Designing a small binder for amidophosphoribosyltransferase

How does a small protein hold on to a site that mixes backbone hydrogen-bonding groups, oily side chains and charges of both signs? Any polar group it buries gives up water and needs a new partner, while the nonpolar surfaces have to fit. That is the problem posed by this amidophosphoribosyltransferase from Bacteroidota. All structures and binding effects here come from computation, and none is an experimental result.

The target sequence is: MIKATENYLAGVKKKKIQELDINDPAYDEKLNEILSIRTRGEKIMVKDAKLRTFITQDDSRDEMVAHVYDITYGSLNRGEDNLVVIDDSIVRGTTLKKSVIRILDRLGPKKIVVVSSAPQIRYPDCYGIDMAKLGDFIAFQAAVGLLEDNGKISLIDEVYQLCKSAEEKGSLKDENFVKKIYEPFTDEEISKKIAQLLTHDQINADVDIIFQTVENLHKACPGHTGDWYFTGNYPTPGGNKVVNKSFINYVEGINKRAY

Our starting binder, 88 residues long, is: GRRFHDLVILIVKGDKDDDDLDDFLDDFLVNYVDRDQIFDFLFRFRRRDGDNVRVREPDSDDDDFRYVRFEFELDGFRVVATIFRFRR

Structure prediction before any mutation:
Amino acid sequence: MIKATENYLAGVKKKKIQELDINDPAYDEKLNEILSIRTRGEKIMVKDAKLRTFITQDDSRDEMVAHVYDITYGSLNRGEDNLVVIDDSIVRGTTLKKSVIRILDRLGPKKIVVVSSAPQIRYPDCYGIDMAKLGDFIAFQAAVGLLEDNGKISLIDEVYQLCKSAEEKGSLKDENFVKKIYEPFTDEEISKKIAQLLTHDQINADVDIIFQTVENLHKACPGHTGDWYFTGNYPTPGGNKVVNKSFINYVEGINKRAY
Amino acid sequence: GRRFHDLVILIVKGDKDDDDLDDFLDDFLVNYVDRDQIFDFLFRFRRRDGDNVRVREPDSDDDDFRYVRFEFELDGFRVVATIFRFRR
């Protein structure tokens, strides 16, 4: 990857240098800009601990999006151009809703399209002890919202009762019951609901979201089997137990708050 | 350890049909699976000859913001791509 990217980047630099006008008064400036082109791999070597600290703060996220706004502002024609935001994956959607979409909407795009290079993340990691809160996943919230919209909220209690019965029998590890929450809906229906959940009423742009498909992921990475975040097909019975417990906790948490 | 998060912003210029935009974005997803493949894909589609490749490097150790910006054209869409890097 890095060597292929470096070879490609060298070709880009060579072509752009050949296209420079040596008589241009800005020749030296333009040459220096071309020579400073770097890949992501080259930037890995530049760092210290302060860099890590700044990005993880809430204020630093707003500051990051403000930089994105400033750099994008001069290049966008209001009401005509579309903004596409490409990210690795979407789990909670909190930063997208509170910061990215809100701030970028002020640029006046006709449409904001969020593209996730990972499929919908529907299920928690089976190796982590903490933070397996299914209710925090935007895809799960979307599935629950679709159940409500379609008058099918009773499915949540049905799946809960299946989980509780399996818990009493010691068989939570045998099957991922949470799949039943997603099964009534297509990936596209869930994606459209996620876009609605990410969009405050005050947003002027149309907001869409496009996720990678599991099918395309498998075609691009043949032989890769680590896809339980998307499919719920855990490699071990322990994963089934984790996701079922997370769902039980979700339902029981809602019931406590209702009283 | 050090962890980074890349954010890619595309400005898709013009008033092409929404269906054409959807087709364009589907091609992105067919052609890349992760951030490194996004780099490879974006660098392949440099159709504009302009001087719009800009790279920002950190000025100091306290500066944790970087970007690369360039233009390209694909399937009649003029695209300004900016790749931002920040810590996750």

The binder's first strand pairs with the target backbone at N82, V84 and I86. Its first helix lies against target V113, V115 and I210, and its later strands cover the target helix bearing M64, V68 and I71. Each mutant alters several binder residues at once, so explanations are inferences. We compare each with the incumbent, the best design so far.

We begin with K13N/V30L/D49R/F84V, which is predicted to weaken binding. In the loop after the first strand, asparagine 13 hydrogen-bonds to target D81, but gives up the lysine's salt bridge there and its bond to the target's S75 backbone. On the third strand, the smaller valine keeps target V68 and loses I71. Either loss could matter.

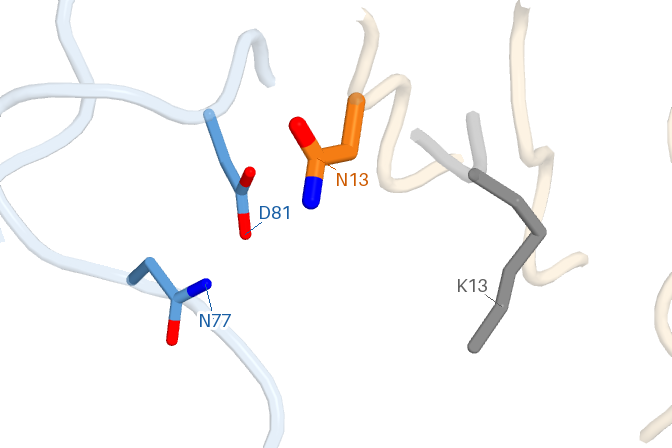
K13N near target N77 and D81, with the old binder overlaid on the new pose, the old side chain gray, the new one orange and target residues blue. Each close-up shows one of several predicted models, with close polar atoms joined by dashes; the description keeps to bonds found in a majority of the models.

With I11F/V12I/D36N/R54P, computed binding goes down sharply. Binder I11 had nestled among target T72, S75, L76 and D81, where a rigid ring may fit poorly. The mutant has no reliable placement, however, so we cannot trace the cause. The starting design stays.

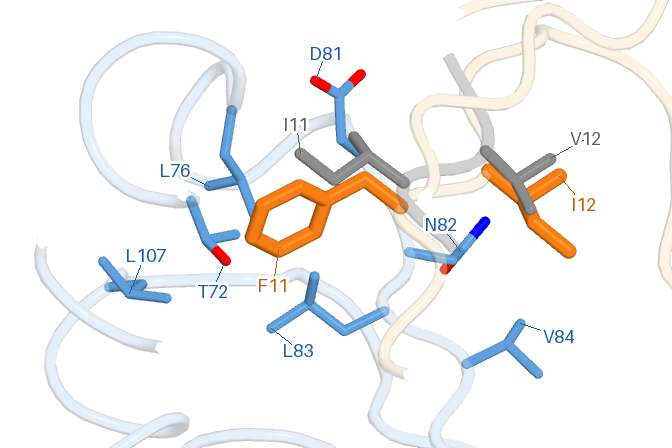
I11F/V12I overlaid on the earlier pose, near target T72, L76, D81 and N82.

L10I/Y67L/R69Y is also predicted to impair binding severely, leaving no trustworthy arrangement to inspect. Binder L10 had paired with target V84, Y67 had rested on target I71, and R69 had hydrogen-bonded to target I71 and S75. Disturbing both contact regions together may be too much.

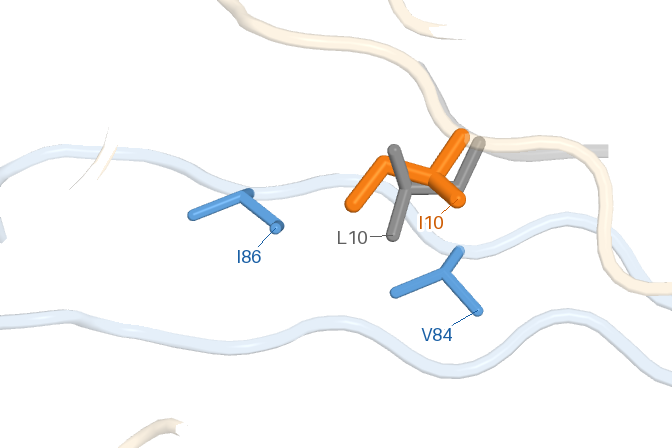
L10I overlaid on the earlier pose, beside target V84 and I86.

D6V/L25V/R46Y/F84L leaves computed binding about level, and the incumbent stays. Shortening helix residue 25 loses target V113, and leucine 84 no longer reaches target I71. New contacts, from binder H5 to target R61 and binder L7 to target M64, may compensate.

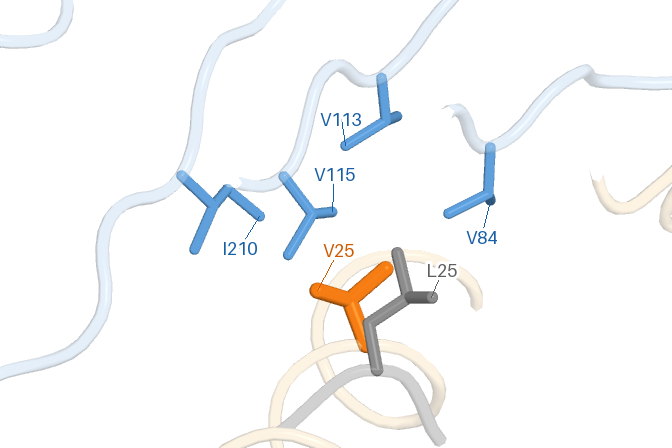
L25V among target V84, V113, V115 and I210.

For D6N/V8F/V33E/R69L, computed binding goes down. Phenylalanine 8 preserves the pairing with target I86. But glutamate at loop position 33 abandons target L217 and A220, nonpolar partners ill-suited to a charge, and leucine 69 cannot make the arginine's hydrogen bonds.

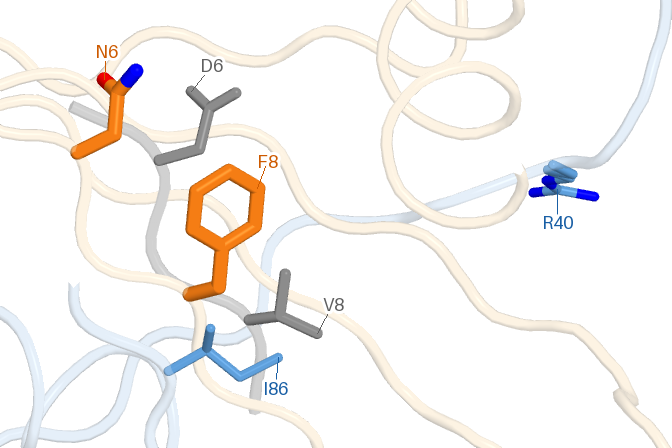
V8F/D6N with target R40 and I86.

V12R/G14K/D49H/R87I is predicted to weaken binding. Arginine 12 takes up the bonds to target S75 and D81 that binder K13 made in the incumbent, and residue 14 loses its hold on D81. The strand appears to slip by one residue: binder L7 replaces V8 opposite target I86, and binder I9 leaves target V68. That slip may be the cost.

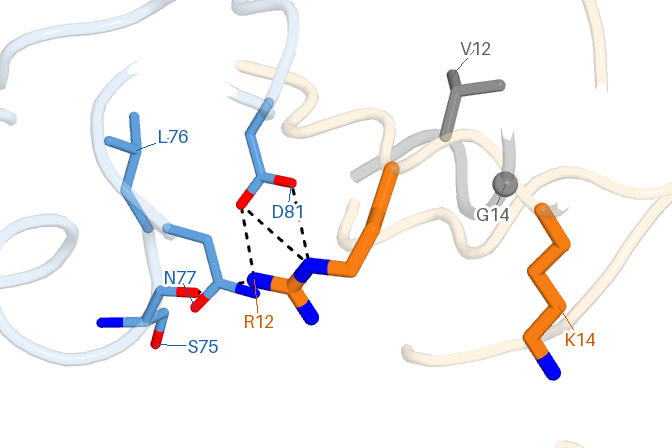
V12R/G14K near target S75, L76, N77 and D81, with the old binder overlaid on the new pose.

V8I/R35F/D62R/F86Y makes no appreciable difference to predicted binding and is set aside. Isoleucine 8 maintains the strand pairing. In the second helix, phenylalanine 35 trades a salt bridge with target D88 for packing against target I86, D87 and D88, while tyrosine 86 adds target S60. The gains and losses may cancel.

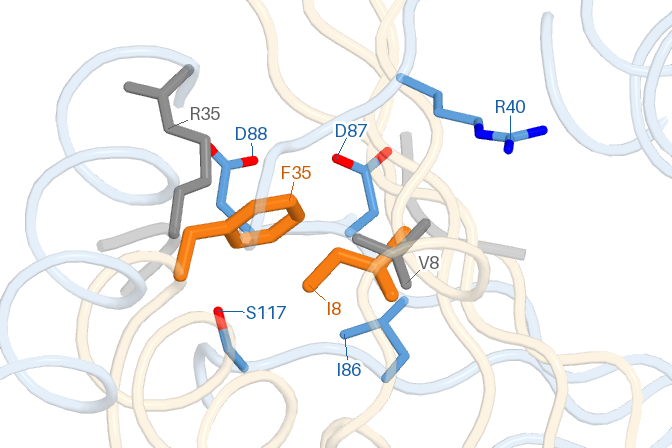
R35F/V8I around target I86, D87, D88 and S117.

Next, R2Q/I11W/F84V is predicted to impair binding. The bulky tryptophan reaches target L83 and L107 but leaves S75 and D81, and neighboring binder I9 loses target V85. Valine 84 again misses target I71, so we cannot blame the tryptophan alone.

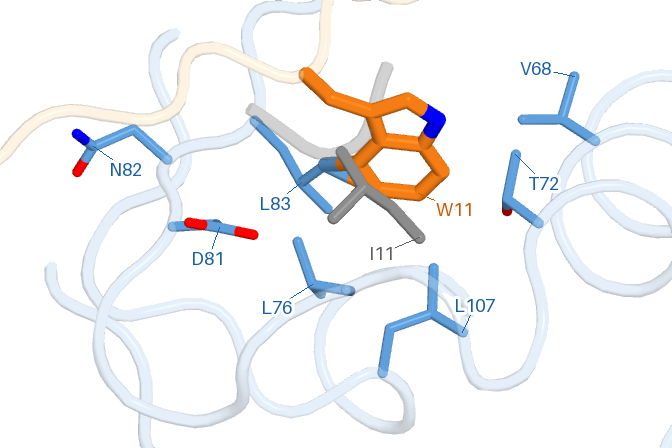
I11W among target T72, L76, L83 and L107.

Computed binding falls with I11L/R56E/D62E/D64I. Leucine 11 exchanges target S75 for L83, and binder I9 comes away from target V68 and V85. Since leucine is the same size as isoleucine, shape may matter here: branching near the backbone suits a strand. The other mutations lie in loops with little target contact.

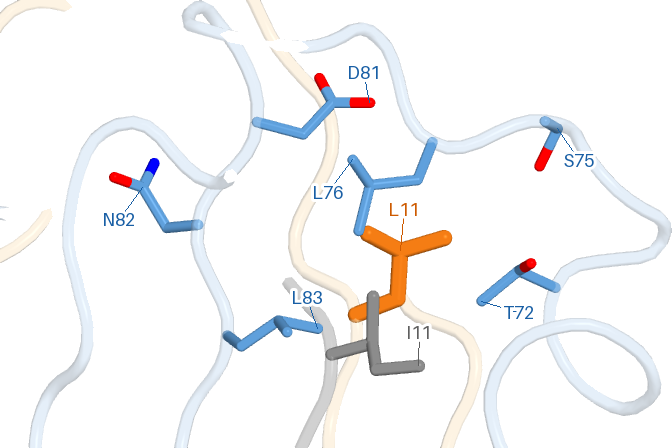
I11L near target T72, S75, L76 and L83, with the old binder overlaid on the new pose.

D15N/L29R/V30A/V55R is predicted to improve binding and becomes the incumbent. In the first helix, arginine 29 loses target V115 but adds a hydrogen bond to the target's F211 backbone. Binder I38 settles against target I86, while binder R35 loses its salt bridge. The other three mutated positions make little or no contact, and the source of the gain is uncertain.

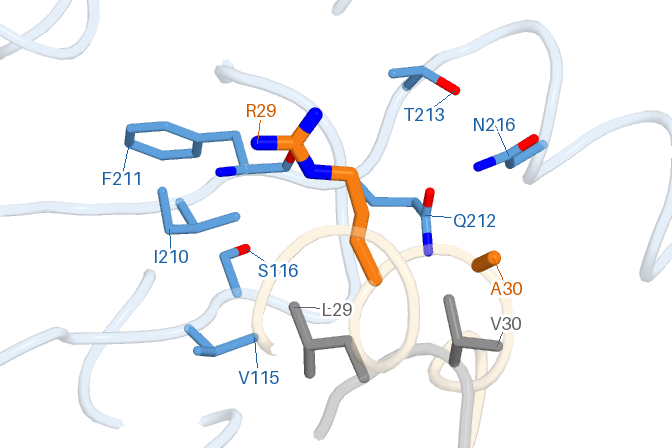
L29R/V30A near target V115, I210, F211, Q212 and N216.

On that background, K13S/G14Y/L25I/V33L is predicted to weaken binding greatly, and no dependable complex emerges. Serine cannot replace the lysine's salt bridge to target D81, and tyrosine restricts a loop where glycine was flexible. The changes at 25 and 33, which faced target I210 and A220 respectively, may contribute too.

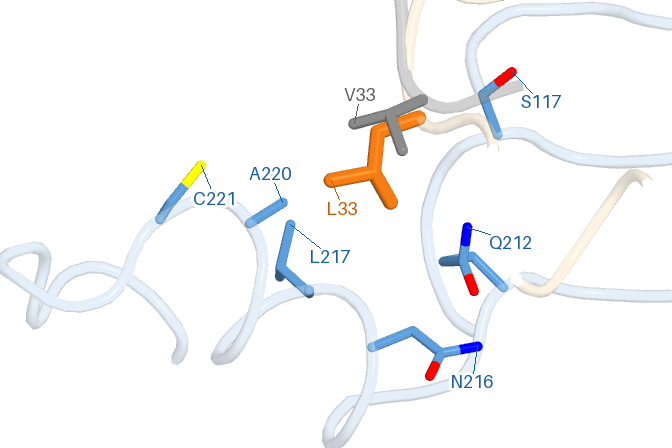
V33L near target Q212, N216, L217 and A220.

With R29L/N31K/V33P/D63L, computed binding goes up, and we carry all four forward. The restored leucine 29 regains target V115, so arginine there is dispensable. Proline 33 keeps target A220, adds N216 and bonds through its backbone to Q212, perhaps helped by its rigidity. Loop residue 63, previously out of contact, now meets target E63 and M64.

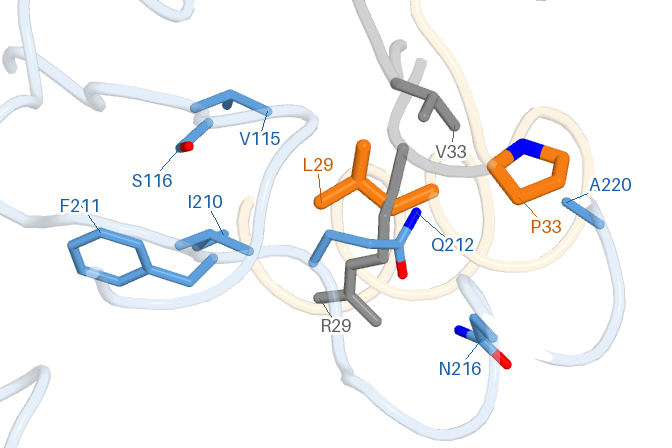
R29L/V33P near target V115, Q212, N216 and A220.

D6Q/I9M/N15S/L25Y is predicted to impair binding markedly. Flexible methionine 9 loses target V85 and extends toward L83 and L104. Tyrosine 25 loses target V115, and nearby binder D22 parts from target K111 and I210. Both new side chains may be too long for their places.

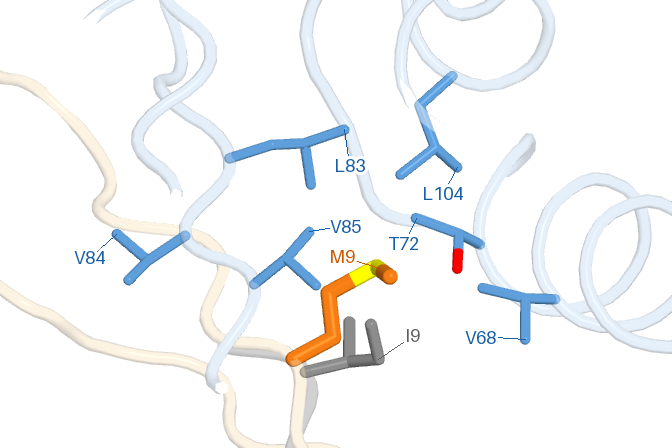
I9M among target V68, L83, V85 and L104, with the old binder overlaid on the new pose.

H5F/D18Q/R54L lowers computed binding. Phenylalanine 5 gains nonpolar contacts with target L51, F54 and M64, where histidine only grazed the surface. In the first helix, though, glutamine 18 replaces a salt bridge to target K110 with a hydrogen bond to target D206. The lost charge may outweigh the added packing.

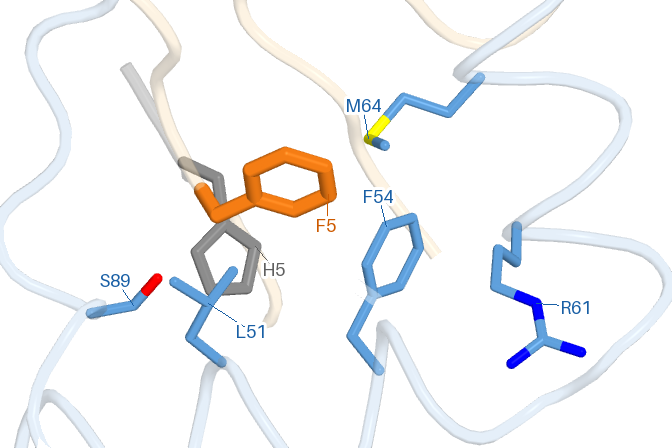
H5F near target L51, F54, R61 and M64.

V12I/D22R/T82F is predicted to strengthen binding and takes over as incumbent. Isoleucine 12 keeps the pairing with target N82. Aspartate 22 had bridged to target K111 but sat near acidic D208; arginine removes that repulsion and pairs with target E188, while binder D18 now bridges to K111. On the third strand, phenylalanine 82 covers target I71, T72 and S75, where threonine scarcely reached I71. Charge matching and packing could both contribute.

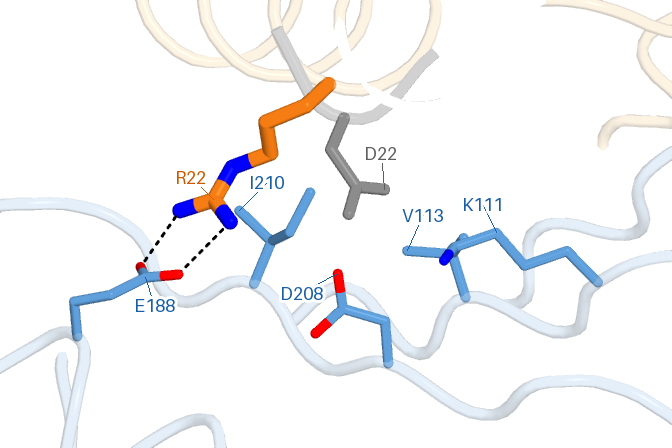
D22R near target K111, E188, D208 and I210.

This mutant is the best overall, with a confidently modelled interface and predicted binding far stronger than at the start. It carries V12I/D15N/D22R/V30A/N31K/V33P/V55R/D63L/T82F.

Its sequence is: GRRFHDLVILIIKGNKDDDDLRDFLDDFLAKYPDRDQIFDFLFRFRRRDGDNVRRREPDSDDLDFRYVRFEFELDGFRVVAFIFRFRR

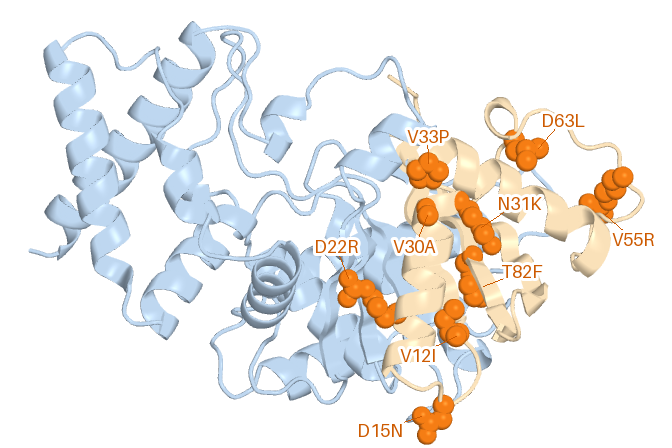
The final complex, with the target pale blue, the binder pale orange and side chains that differ from the start as orange spheres.

So what does this target want? The predictions favor a strand whose residues 8, 10 and 12 pair with target I86, V84 and N82, with isoleucines at binder 9 and 11, followed by K13 and G14 to hold target D81. They favor binder leucines 25 and 29 against the target's V113, V115 and I210 patch, proline 33 by target A220, and aromatic rings at binder 82, 84 and 86 over the target helix. Among charges, they favor an acid at binder 18 near the target's lysines and a base at 22 facing target E188.

The predictions argue against reshaping binder 9 or 11, shifting the strand pairing, removing the charge at 13, or placing an acid at 33. Because the mutations always come in groups, these preferences are firmer as a pattern than for any single residue.